Binding this site on the immunity protein Imm1 from Allokutzneria means dealing with a surface where acidic and aromatic side chains lie among exposed stretches of strand backbone. Every polar group that a binder covers gives up contact with water, and usually needs a new partner in return. The binder here is an 80-residue minibinder with three strands and a helix. All structures and outcomes are computed, and none is measured by experiment.

Target sequence: MVVELNAYYDFEHGKEPARVTSEEQLAAILEEVRRTRKAALVELLPADNPAAATLDVGFCEDRGVVWYSGPDHESCYSHNPDANATGEAKPVLYYYMTSDTEYPASAEIPAADVITAAREYMRTGGRRPTAIAWYEAD

Starting binder sequence: GDSTYNYTFRVARSPDGGSMLEFTAELTYIDPDTGEEVVTRLFKIRYLVPASATPEEAAAILDRALARVAEWLAEAKRRQ

In silico complex, binder last:
């Protein structure tokens, strides 16, 4: 049984979010955002428990970022396991509607992996996806 | 009451040893037709403070973040 999500990626969604009722619809929305926007962020929440966990997913061409905050894992960034860069690389920008959200450059992973993570988040009812690597919490 | 702007400020550890500053804003009002509380998401701003930042550099990042918050609140108000 797949939980429904509310998705926020346009100003109109601030008042009335896009309701997402299936993984196929989720993937279609995310692909449309990736195709039509430059460096856009989509905020996802379970529709029936929006306080439980948040997944933010961002797309820039063939790359993207994921951010998760929930009861078990607070303020987590996706991590590119092949990144050996120091912390000197400049942050990358993804836009929530049009407002600035910065990510470490090492947070960028393939866009296909971002979509896979979002689908897992929906399937599990809001748990942190295991399909991608995350920065260590401690 | 009327409309209420709600703000949150979060500080989280960045994976590179720095910090992440997050500001969010919502607008809450009572729908006069239904009597229900309506919450409208307005914006989310995140900035990284690198681990190498001096106190002066960190303060400058915070000042820019607060200026952006003020700009986005003004924009959100114009849209309402």
């Amino acid at each position: 049984m797949v939980v429904e999500l509310n998705a926020y990626y346009d100003f109109e969604h601030g008042k009335e979010p896009a309701r997402v009722t299936s993984e196929e619809q989720l993937a279609a929305i995310l692909e449309e955002v990736r195709r039509t926007r430059k460096a856009a962020l989509v905020e996802l929440l379970p529709a029936d428990n929006p306080a439980a966990a948040t997944l933010d997913v961002g797309f820039c061409e063939d790359r993207g970022v994921v951010w998760y905050s929930g009861p078990d894992h607070e303020s987590c960034y996706s991590h590119n396991p092949d990144a050996n860069a120091t912390g000197e690389a400049k942050p990358v920008l993804y836009y929530y509607m049009t407002s600035d959200t910065e990510y470490p450059a090492s947070a960028e992973i393939p866009a296909a992996d971002v979509i896979t993570a979002a689908r897992e988040y929906m399937r599990t009812g809001g748990r942190r996806p295991t399909a991608i690597a995350w920065y260590e919490a401690d | 009451g009327d409309s209420t702007y709600n703000y949150t400020f979060r500080v989280a550890r960045s994976p590179d040893g720095g910090s992440m500053l997050e500001f969010t804003a919502e607008l809450t009002y009572i729908d006069p037709d239904t009597g229900e509380e309506v919450v409208t998401r307005l914006f989310k701003i995140r900035y990284l403070v690198p681990a190498s930042a001096t106190p002066e550099e960190a303060a400058a990042i915070l000042d820019r973040a607060l200026a952006r918050v003020a700009e986005w609140l003004a924009e959100a108000k114009r849209r309402q």

Round 1 makes the swaps Arg46→Leu/Leu48→Lys/Trp72→Ser in the starting binder. Arg46, on the third strand, forms a salt bridge with target Asp56, rests against Trp67 and Thr101, hydrogen-bonds to Tyr103, and pairs its backbone with Asp100 and Glu102. Binder Leu48 lies against target Pro91 and Glu102 through Pro104, while the helix's Trp72 covers target Phe11, Thr98 and Ser99. The predicted change in binding is a large decrease. No reliable pose emerges, and with three contact residues altered, none can take the blame alone.

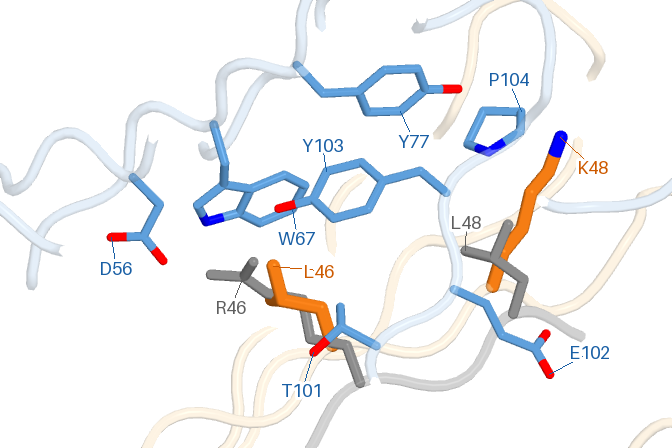
Arg46→Leu/Leu48→Lys near target Asp56, Trp67 and Pro104, with old side chains gray, new ones orange and target residues blue. Dashes in these pictures mark polar contacts in a single prediction; only those that persist from model to model count as bonds in the text.

Round 2 tries Ala12→Leu/Ile45→Arg. Ala12, on the binder's first strand, grazes target Ser75, and Ile45, on its third, grazes target Ser99, Asp100 and Thr101. Modelled affinity falls far below that of the start, and the binder's placement becomes uncertain. Lightly touching positions may still lack room for larger side chains.

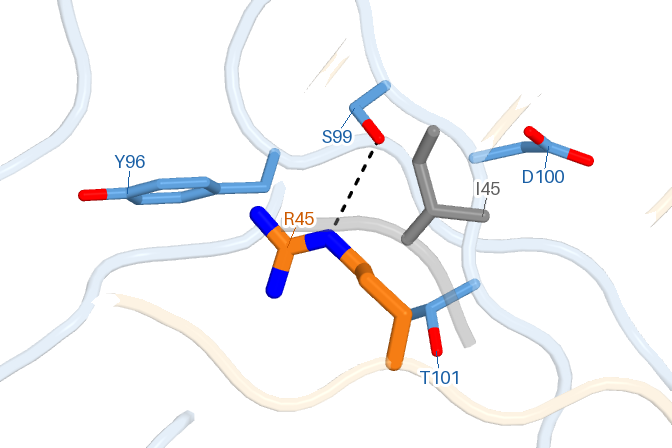
Ile45→Arg beside target Ser99, Asp100 and Thr101.

Round 3 puts Arg41→Thr/Lys44→Tyr on the third strand. Arg41 touches target Tyr8, pairs its backbone with Gly14 and forms a salt bridge with Glu43. Binder Lys44 bridges target Glu43 and Asp56 and leans on Tyr96. The change seems to hurt predicted binding badly. There is no dependable pose, plausibly because both positive partners of target Glu43 are gone.

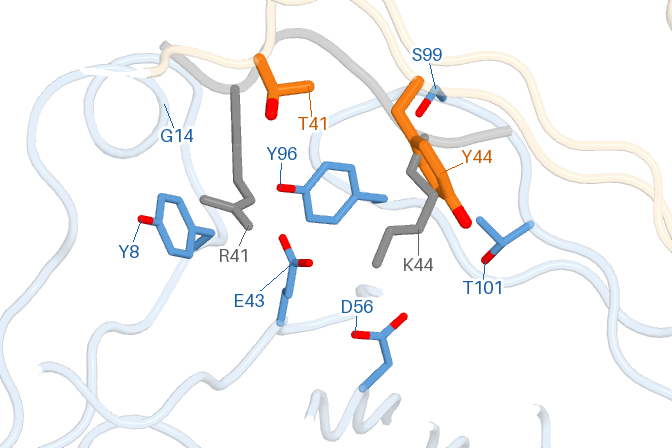
Arg41→Thr/Lys44→Tyr laid onto the earlier pose, with target Tyr8, Glu43, Asp56 and Tyr96.

Round 4 combines Arg10→Glu/Thr40→Met/Arg46→Met. The first strand's Arg10 hydrogen-bonds to target Ser69 and Ser75, the third strand's Thr40 sits against target Gly14 and Lys15, and binder Arg46 pairs with target Asp56. The computed outcome, compared with the start, is a loss. Glu10 has no lasting contact, while Met40 adds target Phe11. Met46 fits against target Trp67, Thr101 and Tyr103 without the salt bridge. The added packing may not repay the lost polar contacts.

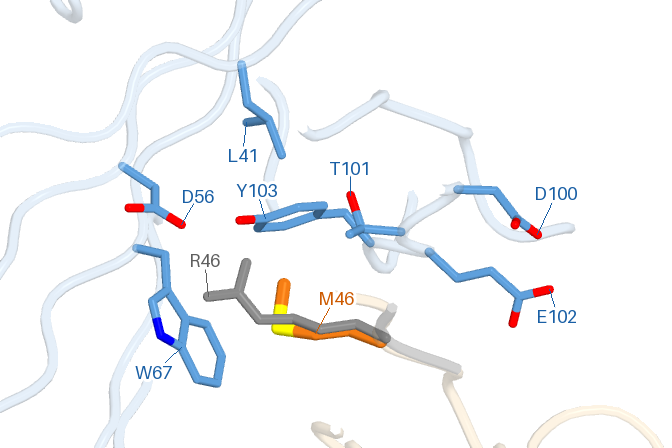
Arg46→Met among target Asp56, Trp67, Thr101 and Tyr103.

Round 5 tests Phe43→Glu/Arg46→Glu on the third strand, where Phe43 brushes target Tyr96 and Ser99 and binder Arg46 faces target Asp56. The prediction is a far worse binder. No pose can be trusted, but repulsion between the new carboxylates and the target's acids is a likely cause.

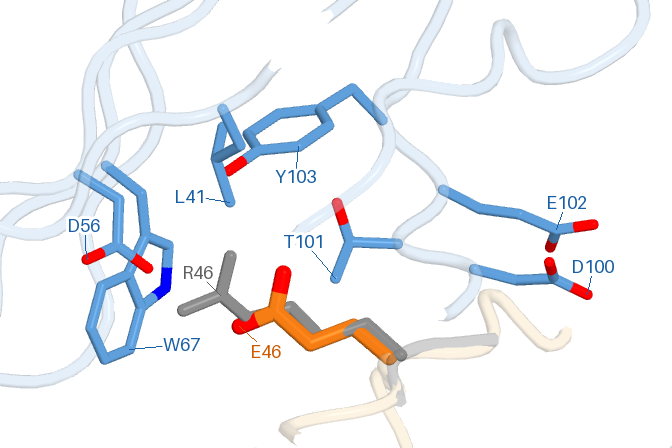
Arg46→Glu laid onto the earlier pose, near target Asp56, Asp100 and Glu102.

Round 6 applies Phe43→Gly/Ile45→Val/Leu48→Gln. The first two residues only skim the target around Ser99, whereas binder Leu48 nestles against target Pro91, Glu102, Tyr103 and Pro104. This variant is expected to be a worse binder. Gln48 keeps target Pro91 and its backbone bond to Glu102 but loses the other packing, and binder Arg41 loses its backbone bond to target Gly14. Removing hydrophobic bulk may loosen the whole strand, which new contacts from binder Asp16 apparently cannot offset.

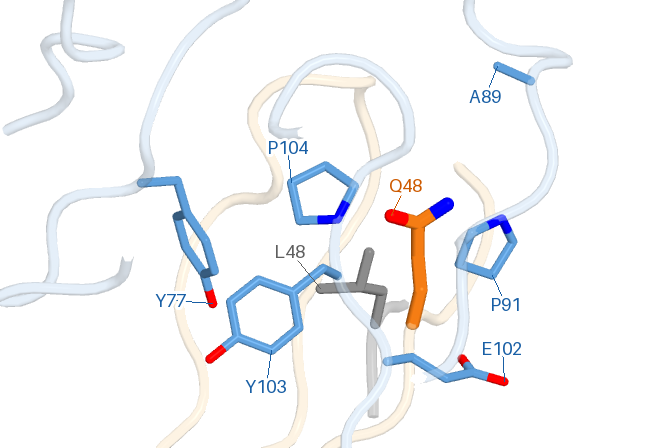
Leu48→Gln beside target Pro91, Glu102, Tyr103 and Pro104.

Round 7 tries Thr40→Glu/Trp72→Leu. Thr40 touches target Gly14 and Lys15, and binder Trp72 covers target Phe11, Thr98 and Ser99. Predicted binding increases, and both swaps carry forward in the best design so far. Glu40 keeps the same neighbors and Leu72 makes only glancing contact, while binder Ile45 settles against target Ser99 and binder Arg68 bonds to the backbone of target Thr98. An acid may suit target Lys15, though no salt bridge appears, or the smaller leucine may let the helix sit closer.

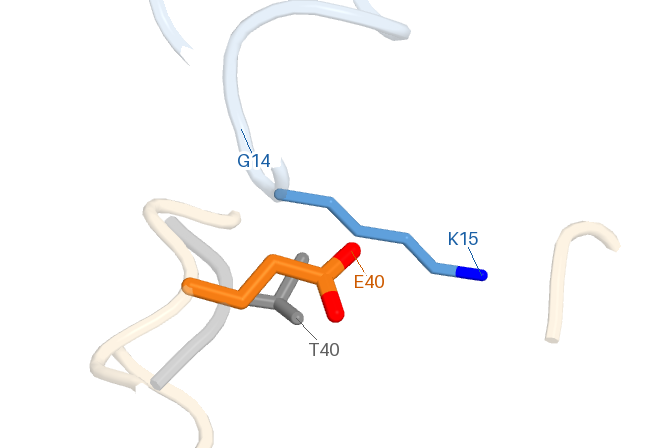
Thr40→Glu next to target Gly14 and Lys15.

Round 8 makes Glu22→Tyr/Arg41→Ser. The second strand's Glu22 grazes target Trp67, and binder Arg41 engages target Tyr8, Gly14 and Glu43. Modelled affinity drops sharply relative to the best design so far, with no settled pose. Serine is probably too short to replace arginine's salt bridge and packing, although the tyrosine could also contribute.

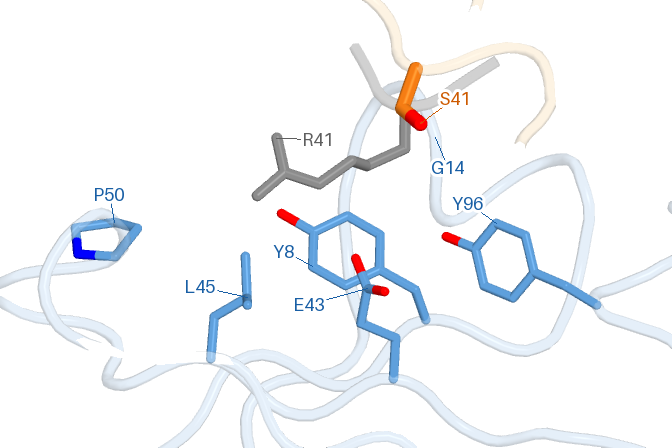
Arg41→Ser near target Tyr8, Gly14 and Glu43.

Round 9 tests Pro15→Met/Val38→Trp. Pro15, in a binder loop, contacts target Tyr77, Pro104 and Tyr135, and the third strand's Val38 just reaches target Lys15. The change seems to do little to predicted binding, and it is not kept. Met15 retains only target Tyr135, and Trp38 finds no stable partner. Binder Met20 gains packing against target Trp67 and Tyr77, perhaps compensating.

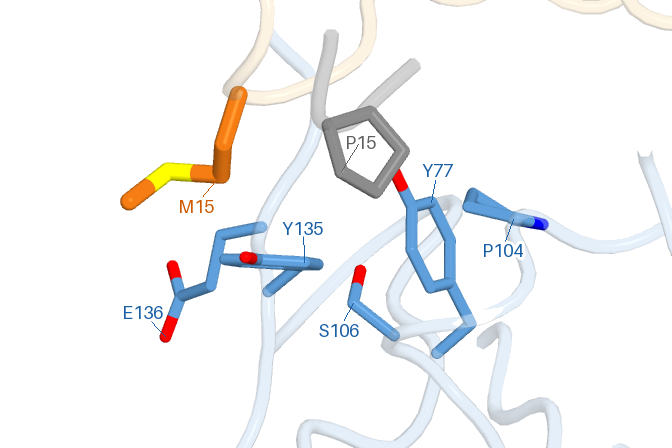
Pro15→Met beside target Tyr77, Pro104 and Tyr135.

Round 10 pairs Arg46→Ser/Gln80→Ser. Arg46 reaches target Asp56, Trp67, Thr101 and Tyr103, while the binder's terminal Gln80 has no regular contact. Against the best design so far, the computed outcome is a large loss. Ser46 keeps only the backbone pairing with target Glu102, and binder Ser80 remains free. The shortening at position 46 is therefore the likelier cause, suggesting that backbone pairing alone is insufficient.

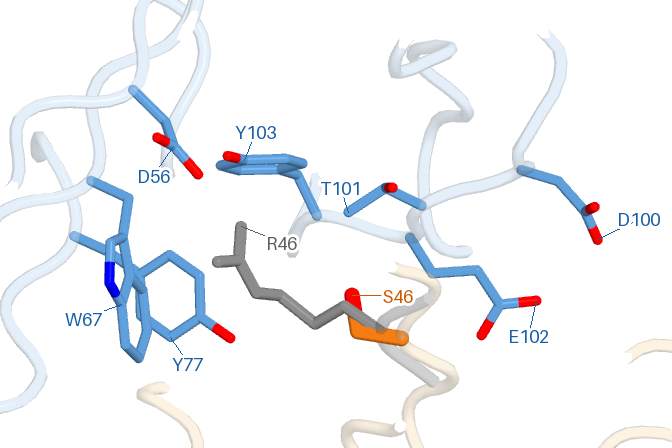
Arg46→Ser with target Asp56, Trp67 and Glu102.

Round 11 introduces Glu40→Phe/Arg46→Tyr, replacing the acid beside target Gly14 and Lys15 and the base paired with target Asp56. The result is a much worse predicted binder, with no credible placement. A rigid ring may fit poorly where a flexible chain runs past target Trp67 and Thr101, but the two swaps cannot be separated.

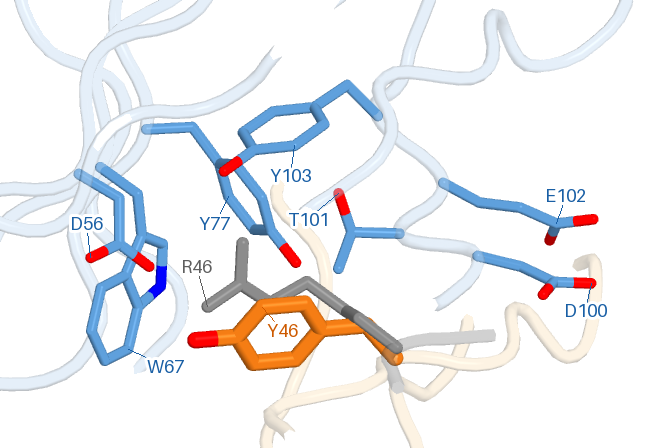
Arg46→Tyr laid onto the earlier pose, among target Asp56, Trp67 and Thr101.

Round 12 tries Pro15→Asp/Arg46→Gln. The proline rests on target Tyr77, Pro104 and Tyr135, and the arginine again holds target Asp56. The modelled effect is roughly neutral, so neither swap carries forward. Asp15 hydrogen-bonds to target Tyr77 and Ser106. Binder Gln46 preserves backbone pairing with target Asp100 and Glu102, lies against Thr101, and also bonds to Glu102's backbone. A long polar residue may thus manage without the salt bridge, though the loop's new bonds could be masking a cost.

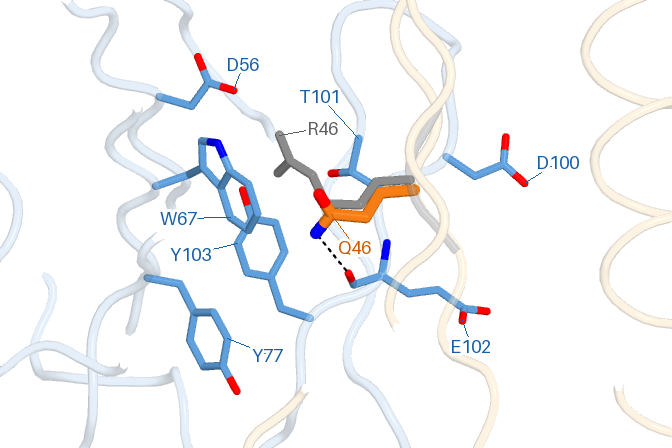
Arg46→Gln near target Asp56, Asp100, Thr101 and Glu102.

Round 13 combines Arg10→Met/Met20→Val/Arg46→Gly. Arg10 contacts target Trp67, Ser69 and Ser75, the second strand's Met20 brushes target Tyr77, and binder Arg46 spans target Asp56 and Tyr103. Predicted binding shows a large decrease. Met10 loses the hydrogen bonds, and Gly46 offers only backbone pairing. Val20 gains packing against target Trp67, Tyr77 and Pro104, apparently too little to replace two arginines.

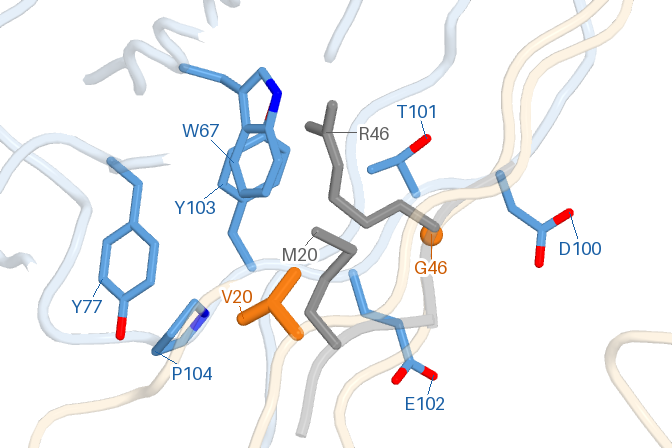
Met20→Val/Arg46→Gly with target Trp67, Tyr77, Thr101 and Pro104.

Round 14 makes Arg13→Lys/Glu22→Val. The first strand's Arg13 lies against target Ala137 and Asp138, and binder Glu22 skims target Trp67. Computed affinity is far lower than for the best design so far. Lys13 hardly reaches its neighbors, Val22 loses touch, and binder Arg10 lets go of target Trp67, Ser69 and Ser75. The cost may be partly indirect, through a shift in nearby side chains.

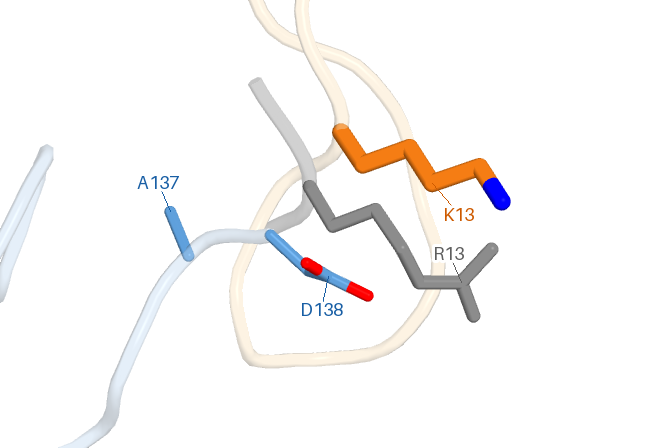
Arg13→Lys beside target Ala137 and Asp138.

Round 15 tests Pro15→Ser/Lys77→Glu. Pro15 touches target Tyr77, Pro104 and Tyr135, while Lys77 on the binder's helix has no consistent partner. The change seems to hurt modelled binding. Ser15 trades proline's packing for a backbone bond to target Glu136. That may be a poor exchange, since methionine and aspartate both keep contact with target Tyr135, but the helix's charge reversal could also matter.

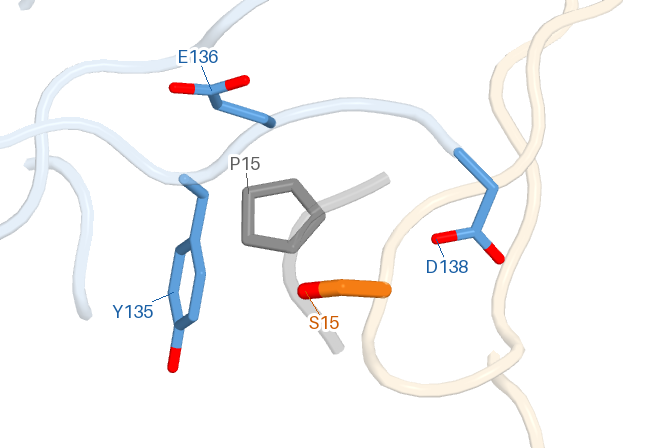
Pro15→Ser near target Tyr135 and Glu136, with the old binder laid onto the new pose.

Round 16 changes each strand with Ser14→Gln/Leu27→Arg/Tyr47→Arg. Ser14 grazes target Tyr77 and Tyr135, binder Leu27 has no lasting contact, and binder Tyr47 hydrogen-bonds to target Asp100 and lies against Glu102. The predicted outcome is a gain, and all three swaps enter the best design so far. Gln14 rests against both target tyrosines and bonds to Tyr77, while binder Arg47 forms a salt bridge with target Asp100 and bonds to its backbone. These additions presumably outweigh placing binder Arg27 near the like charge of target Lys15.

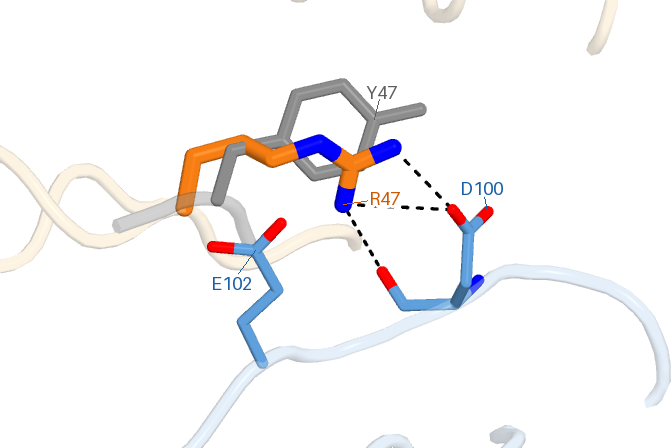
Tyr47→Arg beside target Asp100 and Glu102.

Round 17 applies Pro15→Asn/Arg41→Ile. Pro15 now sits on target Tyr135 and Glu136, and binder Arg41 still engages target Tyr8, Gly14 and Glu43. The prediction is a far worse binder, without a reliable pose. Threonine, serine and isoleucine at position 41 all accompany this result, which points to arginine's reach and charge, though none is tested alone.

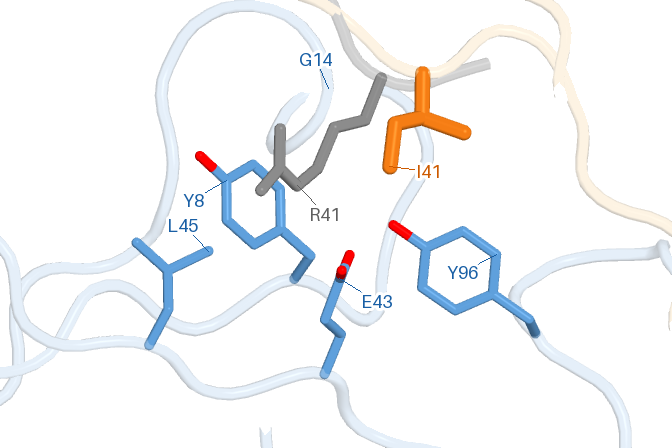
Arg41→Ile laid onto the earlier pose, near target Tyr8, Gly14 and Glu43.

Round 18 tries Glu26→Tyr/Arg46→Lys. The second strand's Glu26 has no steady partner, while Arg46 keeps its network around target Asp56. This variant is expected to be a better binder, and both swaps are kept. Lys46 hydrogen-bonds to target Tyr77, lies along Thr101 and Tyr103, and retains backbone pairing with Glu102, without bridging to Asp56. Binder Arg10 gains a salt bridge with target Glu74. Lysine's length and polar tip may suit this arrangement; binder Tyr26 stays off the target, so contacts do not explain any part it plays.

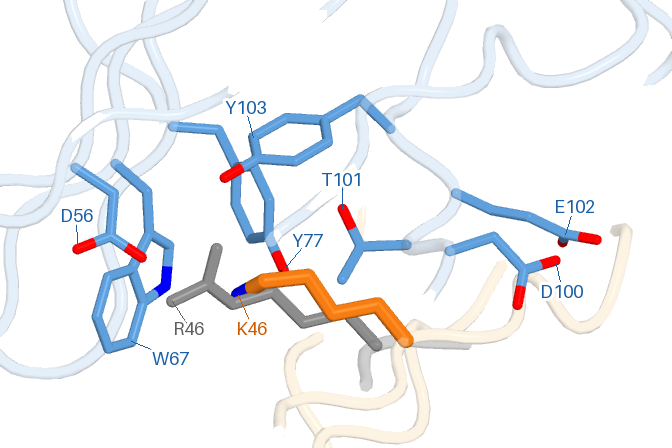
Arg46→Lys among target Asp56, Tyr77, Thr101 and Tyr103.

The overall best design carries Ser14→Gln/Glu26→Tyr/Leu27→Arg/Thr40→Glu/Arg46→Lys/Tyr47→Arg/Trp72→Leu. It is predicted to bind far better than the start, with a confidently modelled interface.

Final binder sequence: GDSTYNYTFRVARQPDGGSMLEFTAYRTYIDPDTGEEVVERLFKIKRLVPASATPEEAAAILDRALARVAELLAEAKRRQ

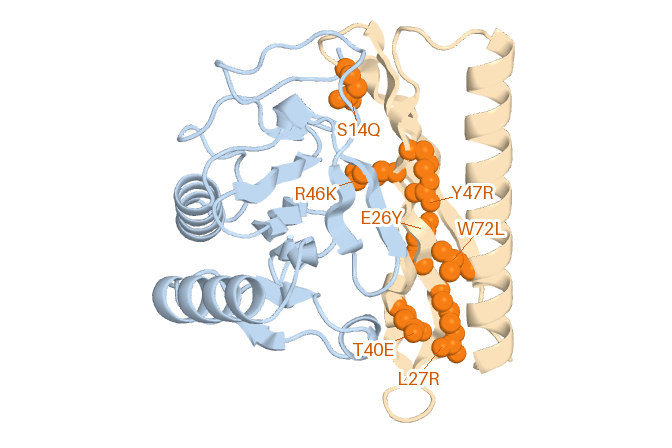
The whole final complex, with the target pale blue, the binder pale orange and side chains that differ from the start as orange spheres.

The predictions favor a third strand that pairs with the target's backbone and presents long, basic side chains. Binder Arg41 serves target Glu43, binder Lys44 serves target Glu43 and Asp56, and binder Arg47 serves target Asp100. Binder position 46 appears to want a long, flexible hydrogen-bond donor: lysine or arginine, or possibly glutamine. Variants with small, hydrophobic, aromatic or acidic residues there all fare worse.

Around that core, the favored binder has leucine at 48 against target Pro91, glutamine at 14 against target Tyr77, a residue at 15 that stays on target Tyr135, and arginines at 10 and 13. Glutamate at 40 with leucine at 72 is favored as a pair. The predictions argue against replacing binder Arg41, putting acids in the middle of the third strand, or assuming that lightly touching positions such as 12, 22, 43 and 45 are free to change. Every round alters several residues, so these preferences are inferences, best supported at positions 41 and 46.